The target is the protein component of ribonuclease P, the enzyme that matures the 5′ ends of transfer RNAs, from Candidatus Uhrbacteria; the sequence may cover just one domain. Its site consists mostly of loops, with a little helix and strand, and the binder is a nanobody.

Target sequence: MRVSFLYYRVMLPYDYRLKKETDIKKLFSKGKGVFDTKVGTKIRKNGLGQTRFVIVVGVKVHKRAFRRNRIRRRVRAILEEHLSHIAPDYDVAIIARPEALTASYKELEVSVLSALKKVGVLDDVPRL

Starting nanobody: EVQLVESGGGLVQAGGSLRLSCVASGITIDDHRLAWYRQPPGNERDWVATILRRRTWYADSVKGRFTVSRDNAKNTLYLQMNSLEPEDTATYYCWDQLTRIWGQGTLVTVSS

A model of the two together, with the target as the first chain:
């Protein structure tokens, strides 16, 4: 059963966030993966016409949570800055590699955008 | 008040063409992410196509046959549907992501 969207608040709290655990499990079990220098990705078509992201930073990247959260915040900022270039209809995991820990913001941005282009989520990519 | 009103649906033979319109009022759609969805009889609403500025995206089932476009002067979103198949039978809805408003829908019936 689909929900009607006749009215909505001005806030957009989670249009681009993949939250449901069963959807995340499906993405990791059935999604296609590619690698880049600072991040890897998993991708799966969702049929919803709305791309949704989850950002994964595991303990093998760093044991301290505040270090992992810094990477998550930077990846989120990169994604938010480029939403207008994001193709719809995909569930996407951005998976930090250990190299993300020491990357500059610009290096991380280049890697994230490159990974998204490789999986077909980015329609037009600015020159790197 | 913001409204989206679809029109142009009807009965058409397989292989035929239709152009759907979605007229917006109460907003200007120029930079909005706009989409077409469809609901086949007895089924869930499926994504068809999205437009944002000059960029378009299509569901695999309609790619190459359907074209989404807009006319900013008329504040109107279009869906050109060619090479129609019976599987394209559905109520077609336009949707504006920014306002989260749906149109009321227009019925397309494709007969063999």
């Amino acid at each position: 059963m689909r929900v009607s969207f006749l009215y909505y608040r001005v806030m957009l709290p989670y249009d681009y966030r993949l939250k449901k655990e069963t959807d995340i499990k499906k993405l990791f079990s059935k999604g296609k993966g590619v690698f880049d220098t600072k991040v890897g990705t998993k991708i799966r078509k969702n049929g919803l016409g709305q791309t949704r992201f989850v950002i994964v930073v595991g303990v093998k990247v760093h044991k301290r949570a505040f270090r992992r959260n810094r990477i998550r915040r930077r990846v989120r900022a990169i994604l938010e800055e480029h939403l207008s270039h994001i193709a719809p209809d995909y569930d996407v995991a951005i998976i930090a590699r250990p190299e993300a820990l020491t990357a500059s913001y610009k290096e991380l941005e280049v890697s994230v955008l490159s990974a998204l282009k490789k999986v077909g989520v980015l329609d037009d990519v600015p020159r790197l | 008040e913001v409204q989206l009103v679809e029109s142009g649906g009807g009965l058409v033979q397989a292989g035929g063409s239709l152009r759907l319109s979605c007229v917006a009022s109460g907003i200007t759609i120029d930079d909005h992410r706009l989409a077409w969805y469809r609901q086949p009889p007895g089924n869930e609403r499926d994504w068809v196509a999205t437009i944002l500025r000059r960029r378009t995206w299509y569901a695999d089932s309609v790619k190459g046959r359907f074209t989404v476009s807009r006319d900013n002067a008329k504040n109107t979103l279009y869906l050109q549907m060619n090479s129609l198949e019976p599987e394209d039978t559905a109520t077609y809805y336009c949707w504006d992501q920014l306002t989260r408003i749906w149109g009321q829908g227009t019925l397309v019936t494709v007969s063999s």

Every structure and outcome here reflects a prediction model's reading of the interface, and none is a laboratory measurement. Numbering runs sequentially along each chain, and residues belong to the nanobody unless marked as the target's. Each mutant is compared with the parent sequence, the best design up to that point.

At the start, framework residue Y37 hydrogen-bonds to the backbone of target L48, while W47 lies against target L48, G49 and D89. CDR1 and CDR2 meet the stretch from target L83 to P88, and R100 in CDR3 forms a salt bridge with target D15.

## Mutant 1

R33A leaves computed binding about the same. Alanine gives up this CDR1 arginine's hydrogen bonds to the backbone of target L83 and I86, and the pose shifts, separating D60 from target K45. New hydrogen bonds may compensate: R55 to target G120, W57 to target Y90 and Q97 to target L83. The edit is not kept.

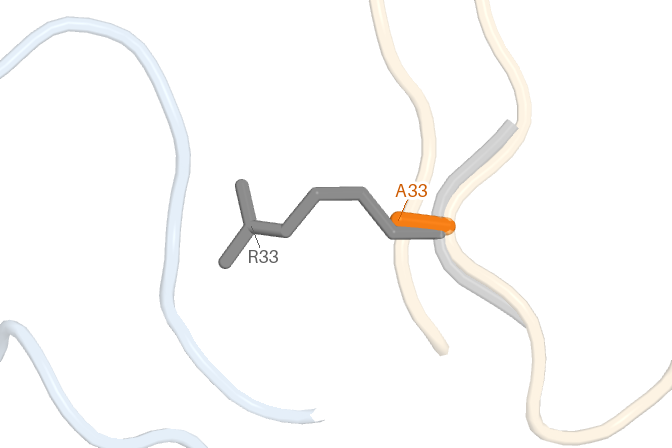
R33A, with no target residue near enough to draw; in close-ups, old side chains are gray, new ones orange and target residues blue. These views use one predicted model apiece and draw its polar contacts as dashes; the text follows the consensus of the predictions, so the two can differ.

## Mutant 2

With T50I, L52D and R100E, the nanobody ranks far lower, and the model cannot place it reliably. In the parent sequence, CDR2 residues T50 and L52 rest against target P88 and S84. Glutamate at 100 would face target D15 with a like charge, a plausible but unisolated cause.

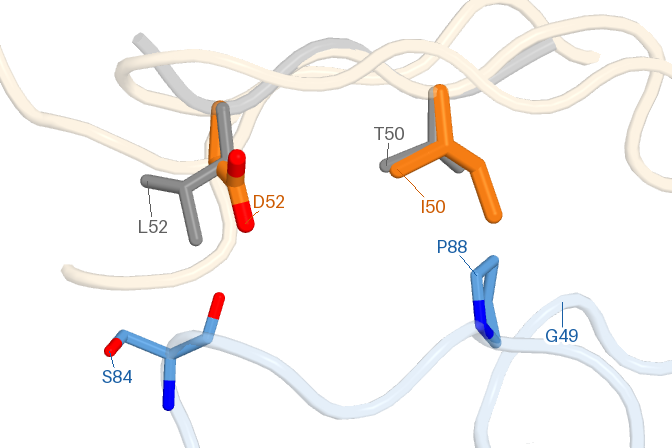
T50I and L52D, shown on the earlier pose with target G49, S84 and P88.

## Mutant 3

L52I, W57Q, R100K and I101F are together predicted to impair binding severely. No dependable pose emerges. Glutamine removes the CDR2 ring that covered target A87 and P88, and lysine keeps the charge at 100 but lacks arginine's broad hydrogen-bonding group. Either could matter.

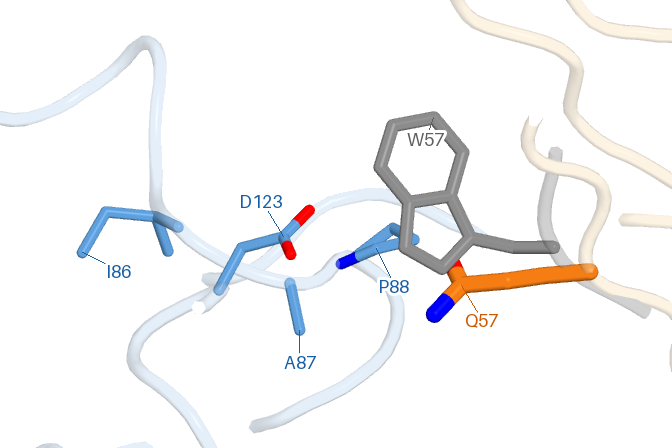
W57Q with target I86, A87, P88 and D123.

## Mutant 4

Combining R33V, R55T, R100M and I101R makes predicted affinity fall sharply, and the pose is again uncertain. The edits remove arginines that bonded to target L83 and I86 (R33), S84 (R55) and D15 (R100). Since alanine is tolerated at 33, the other changes are likelier suspects.

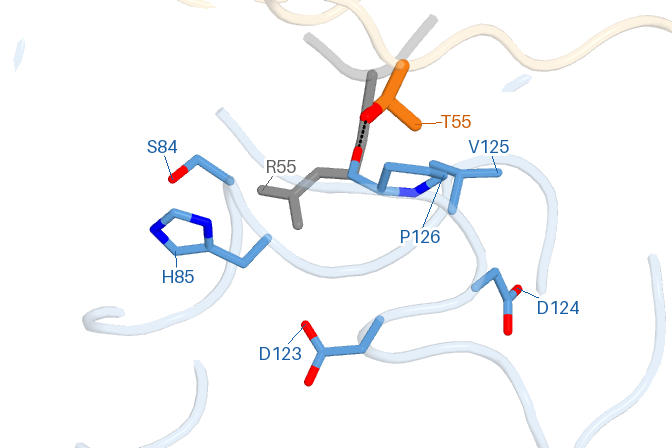
R55T with target S84, H85 and D123 through P126.

## Mutant 5

The mutant carrying R33Q, W57Y and I101V ranks higher and becomes the parent sequence. Q33 keeps the hydrogen bond to the backbone of target I86, Y57 still covers target A87 and P88, and position 101 remains without a steady contact. The pose shifts, bringing L52 against target D123 and breaking the D60 salt bridge. The gain cannot be assigned to one edit.

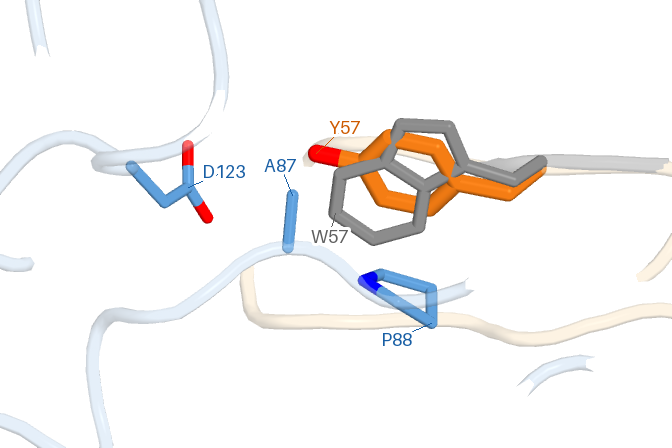
W57Y with target A87, P88 and D123.

## Mutant 6

D31S, L52G, R53K and Y57L make the nanobody less likely to bind, by the model. It adopts a different pose, in which L57 meets target L128 and G52 only grazes it. K53 loses the arginine's backbone hydrogen bond to target S84 and its contact with target V125, while position 31 stays uninvolved. Losing both R53 and the ring at 57 may unseat CDR2.

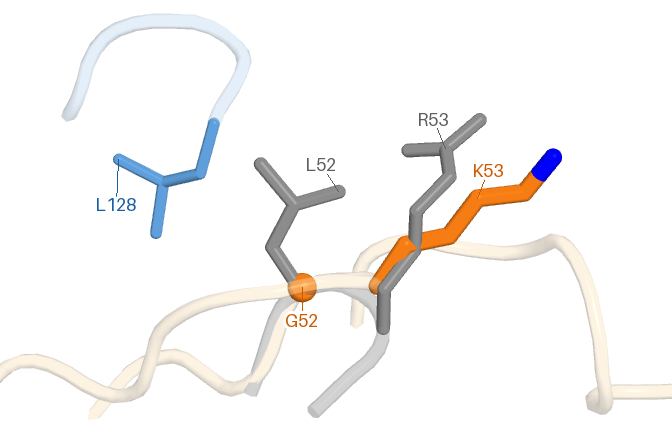
R53K and L52G with target L128.

## Mutant 7

With L52F, L98M and R100M, computed binding goes down steeply. In a shifted pose, F52 spreads across target S84, H85 and D123, and M98 reaches target Y7 and S84. M100 touches target P13 but cannot form the salt bridge to target D15. The added nonpolar contact apparently fails to offset that loss, or itself disturbs the fit.

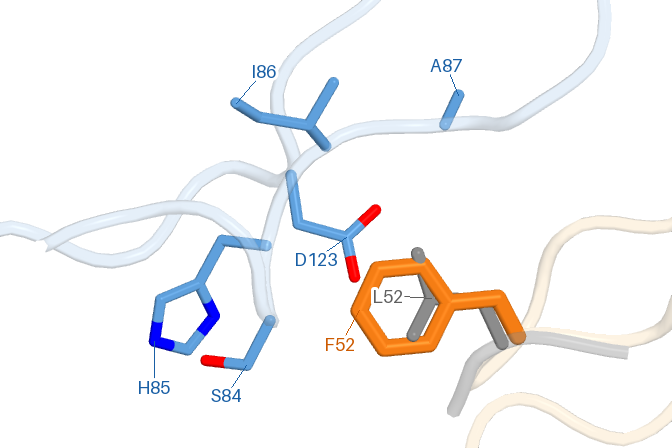
L52F with target S84 through A87 and D123.

## Mutant 8

L52G, R53P and Y57G rank far below the parent sequence. G52 loses target D123, P53 touches target S84 without the former hydrogen bond, and G57 only brushes target P88. The shifted nanobody gains contacts from Y37, W47 and T50 to the target's G47–G49 loop, but these seem a poor substitute for the CDR2 side chains.

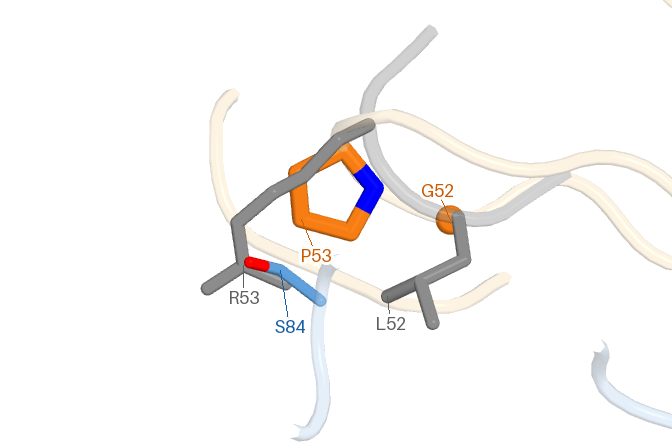
R53P and L52G with target S84.

## Mutant 9

Q97Y alone is predicted to improve binding and is carried forward. In CDR3, glutamine's hydrogen bonds to target Y16 and Q50 give way to one from tyrosine to the backbone of target G49. As the pose shifts, Y37 bonds to the backbone of target L48 and R53 to target H85. The longer, more rigid side chain may help seat the nanobody against the target loop.

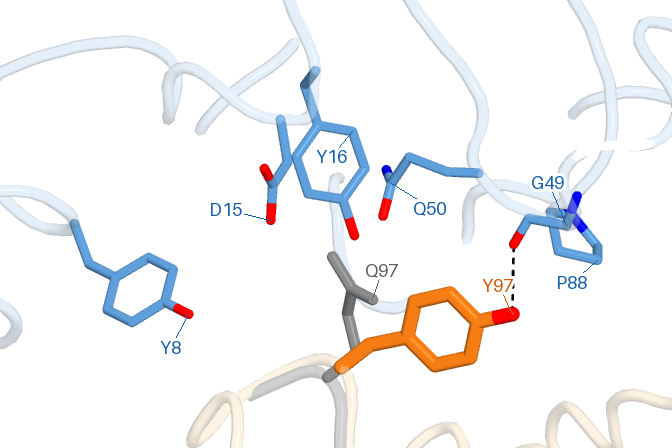
Q97Y with target Y8, D15, Y16, G49, Q50 and P88.

## Mutant 10

After L52I, R53A, Y97R and T99I, predicted affinity falls a long way. R97 pairs with target D15 and leans on target Y16, but gives up the bond to target G49. A53 loses target H85, I52 makes only glancing contacts, and I99 makes no steady ones. Q33 also loses target I86. The new salt bridge appears insufficient to cover these losses.

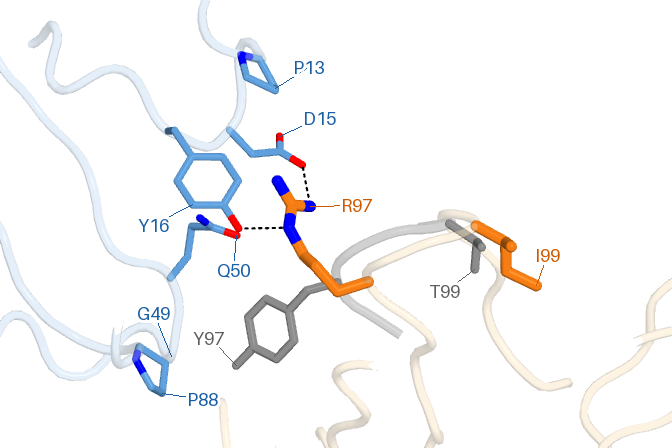
Y97R and T99I with target P13, D15, Y16, G49, Q50 and P88.

## Mutant 11

Y57N by itself leaves the nanobody much less likely to bind, by the model, with no trustworthy pose. Tyrosine offered a flat surface to target A87 and P88, and aromatic rings stack well against proline. Small, polar asparagine probably cannot cover this patch.

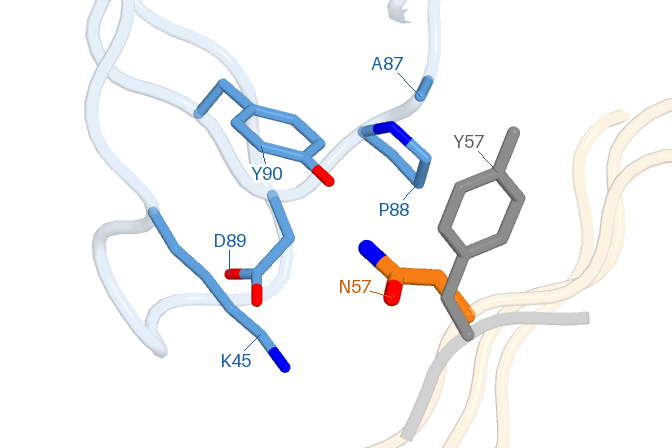
Y57N with target K45 and A87 through Y90.

## Mutant 12

L52Q, Y57M and R100I send computed binding far down, and the model settles on no clear arrangement. The edits replace the leucine beside target H85 and D123, the ring over target P88 and the charge paired with target D15. Methionine is hydrophobic but not flat, which may matter at 57, though the effects cannot be separated.

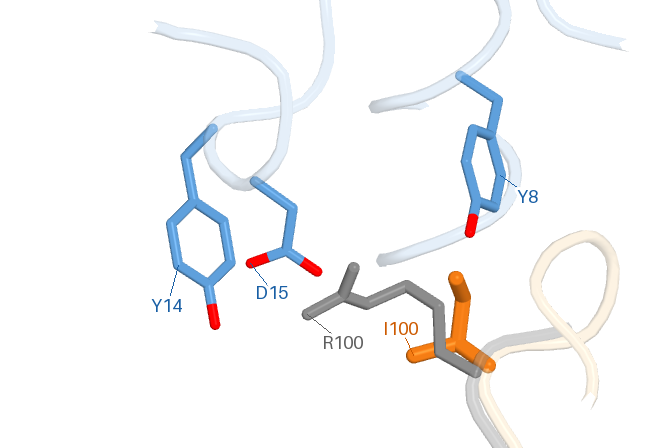
R100I, shown on the earlier pose with target Y8, Y14 and D15.

## Mutant 13

With T28N, L52G, R55H and V101I, predicted affinity rises, and this mutant becomes the parent sequence. H55 trades arginine's salt bridge with target D123 for hydrogen bonds involving that residue's backbone. R53 and R54 also gain backbone hydrogen bonds to target D123, and R53 exchanges its bond to target H85 for a salt bridge with target D124. N28 and I101 make no steady contact.

G52 scarcely reaches target D123, but its small size may let CDR2 move closer. The same glycine appears in mutants 6 and 8, which lack R53 and Y57, so any benefit probably depends on those neighbors.

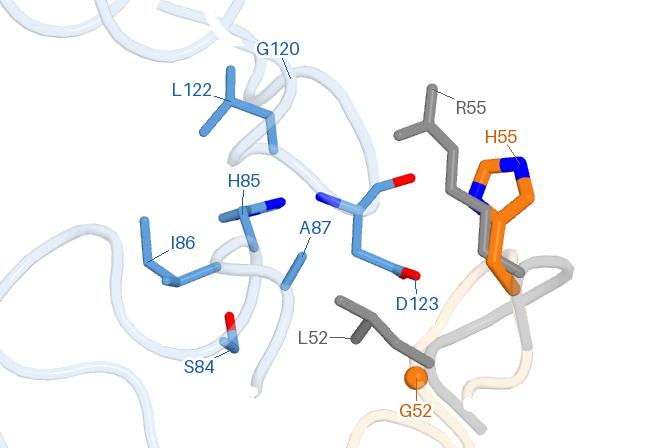
L52G and R55H with target S84 through A87, G120, L122 and D123.

## Mutant 14

Q33K, R53E and H55R are predicted to impair binding greatly. K33 bonds to the backbone of target L83 as well as I86, but E53 loses all steady contact, plausibly repelled by target D123 and D124. R55 touches target D123 without histidine's hydrogen bonds, and R54 loses its hold there too.

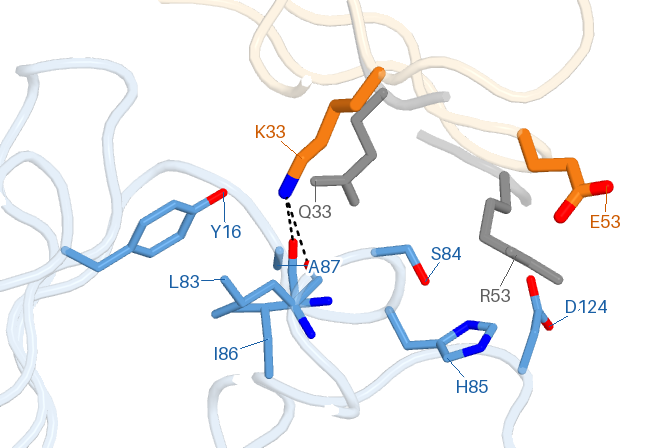
Q33K and R53E with target Y16, L83 through A87 and D124.

## Mutant 15

The combination of Q33K, T99W and R100P ranks much lower. K33 retains the bond to target I86 and W99 finds no steady partner, while P100 loses target P13 and D15. The pose shifts, costing Y37 its bond to target G49 and R53 its backbone bond to target D123 and contact with target D124. Losing the CDR3 anchor may loosen the whole interface.

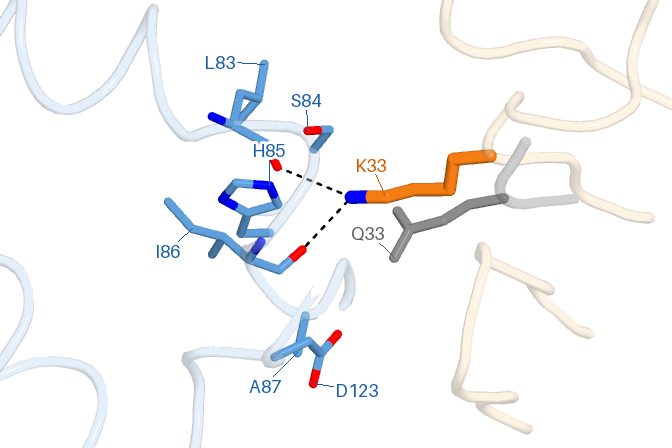
Q33K with target L83 through A87 and D123.

## Mutant 16

With T50Q, R54G and Y57R, computed binding goes down markedly, and the pose is unresolved. In the parent sequence, T50 touches target P88, R54 lies along target D123 and D124, and Y57 covers target A87 and P88 while hydrogen-bonding to target D123. Loss of the ring may suffice to explain the result, as in mutant 11.

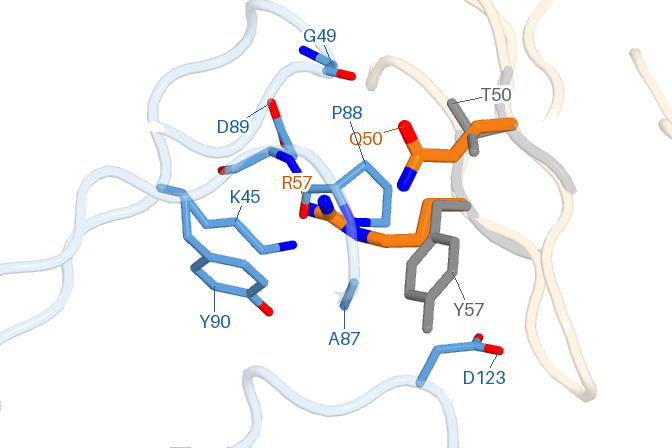
Y57R and T50Q, shown on the earlier pose with target K45, G49, A87 through Y90 and D123.

## What the predictions favor

The best design is mutant 13, which ranks far higher than the start and has a confidently predicted interface. It carries T28N, R33Q, L52G, R55H, W57Y and Q97Y.

Final nanobody: EVQLVESGGGLVQAGGSLRLSCVASGINIDDHQLAWYRQPPGNERDWVATIGRRHTYYADSVKGRFTVSRDNAKNTLYLQMNSLEPEDTATYYCWDYLTRIWGQGTLVTVSS

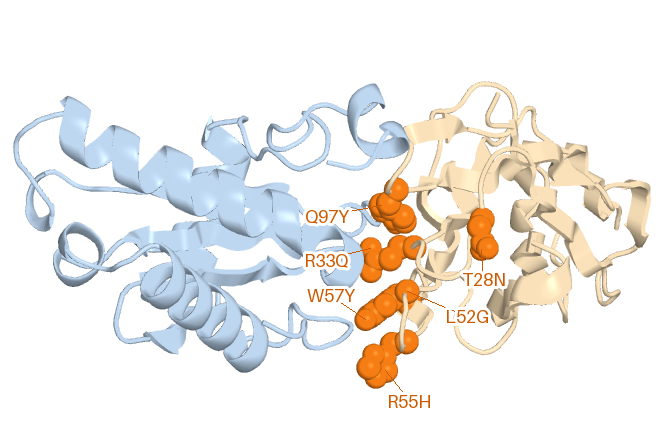
The final complex, with the target pale blue, the nanobody pale orange and side chains that differ from the start as orange spheres.

The predictions favor an aromatic residue at 57 over target A87 and P88, flanked by T50, and tyrosine at 97 bonding to the backbone of target G49. These two positions have the support of single edits. Framework residues Y37 and W47, never varied, also hold the target's L48–G49 loop.

At target D123 and D124, the favored arrangement is R53, R54 and H55 making backbone hydrogen bonds, with R53 adding a salt bridge and glycine at 52 perhaps making room. Arginine at 100 pairs with target D15. Every mutant replacing R53 or R100 ranks lower, even with lysine, although each has other edits too. Position 33 is more forgiving, with glutamine enough to bond to target I86.

The predictions argue against nonaromatic residues at 57, acidic residues facing the target's aspartates, and trading these polar anchors for nonpolar contact. The like-charge approach of K63 to target K45 remains an untested possible weakness.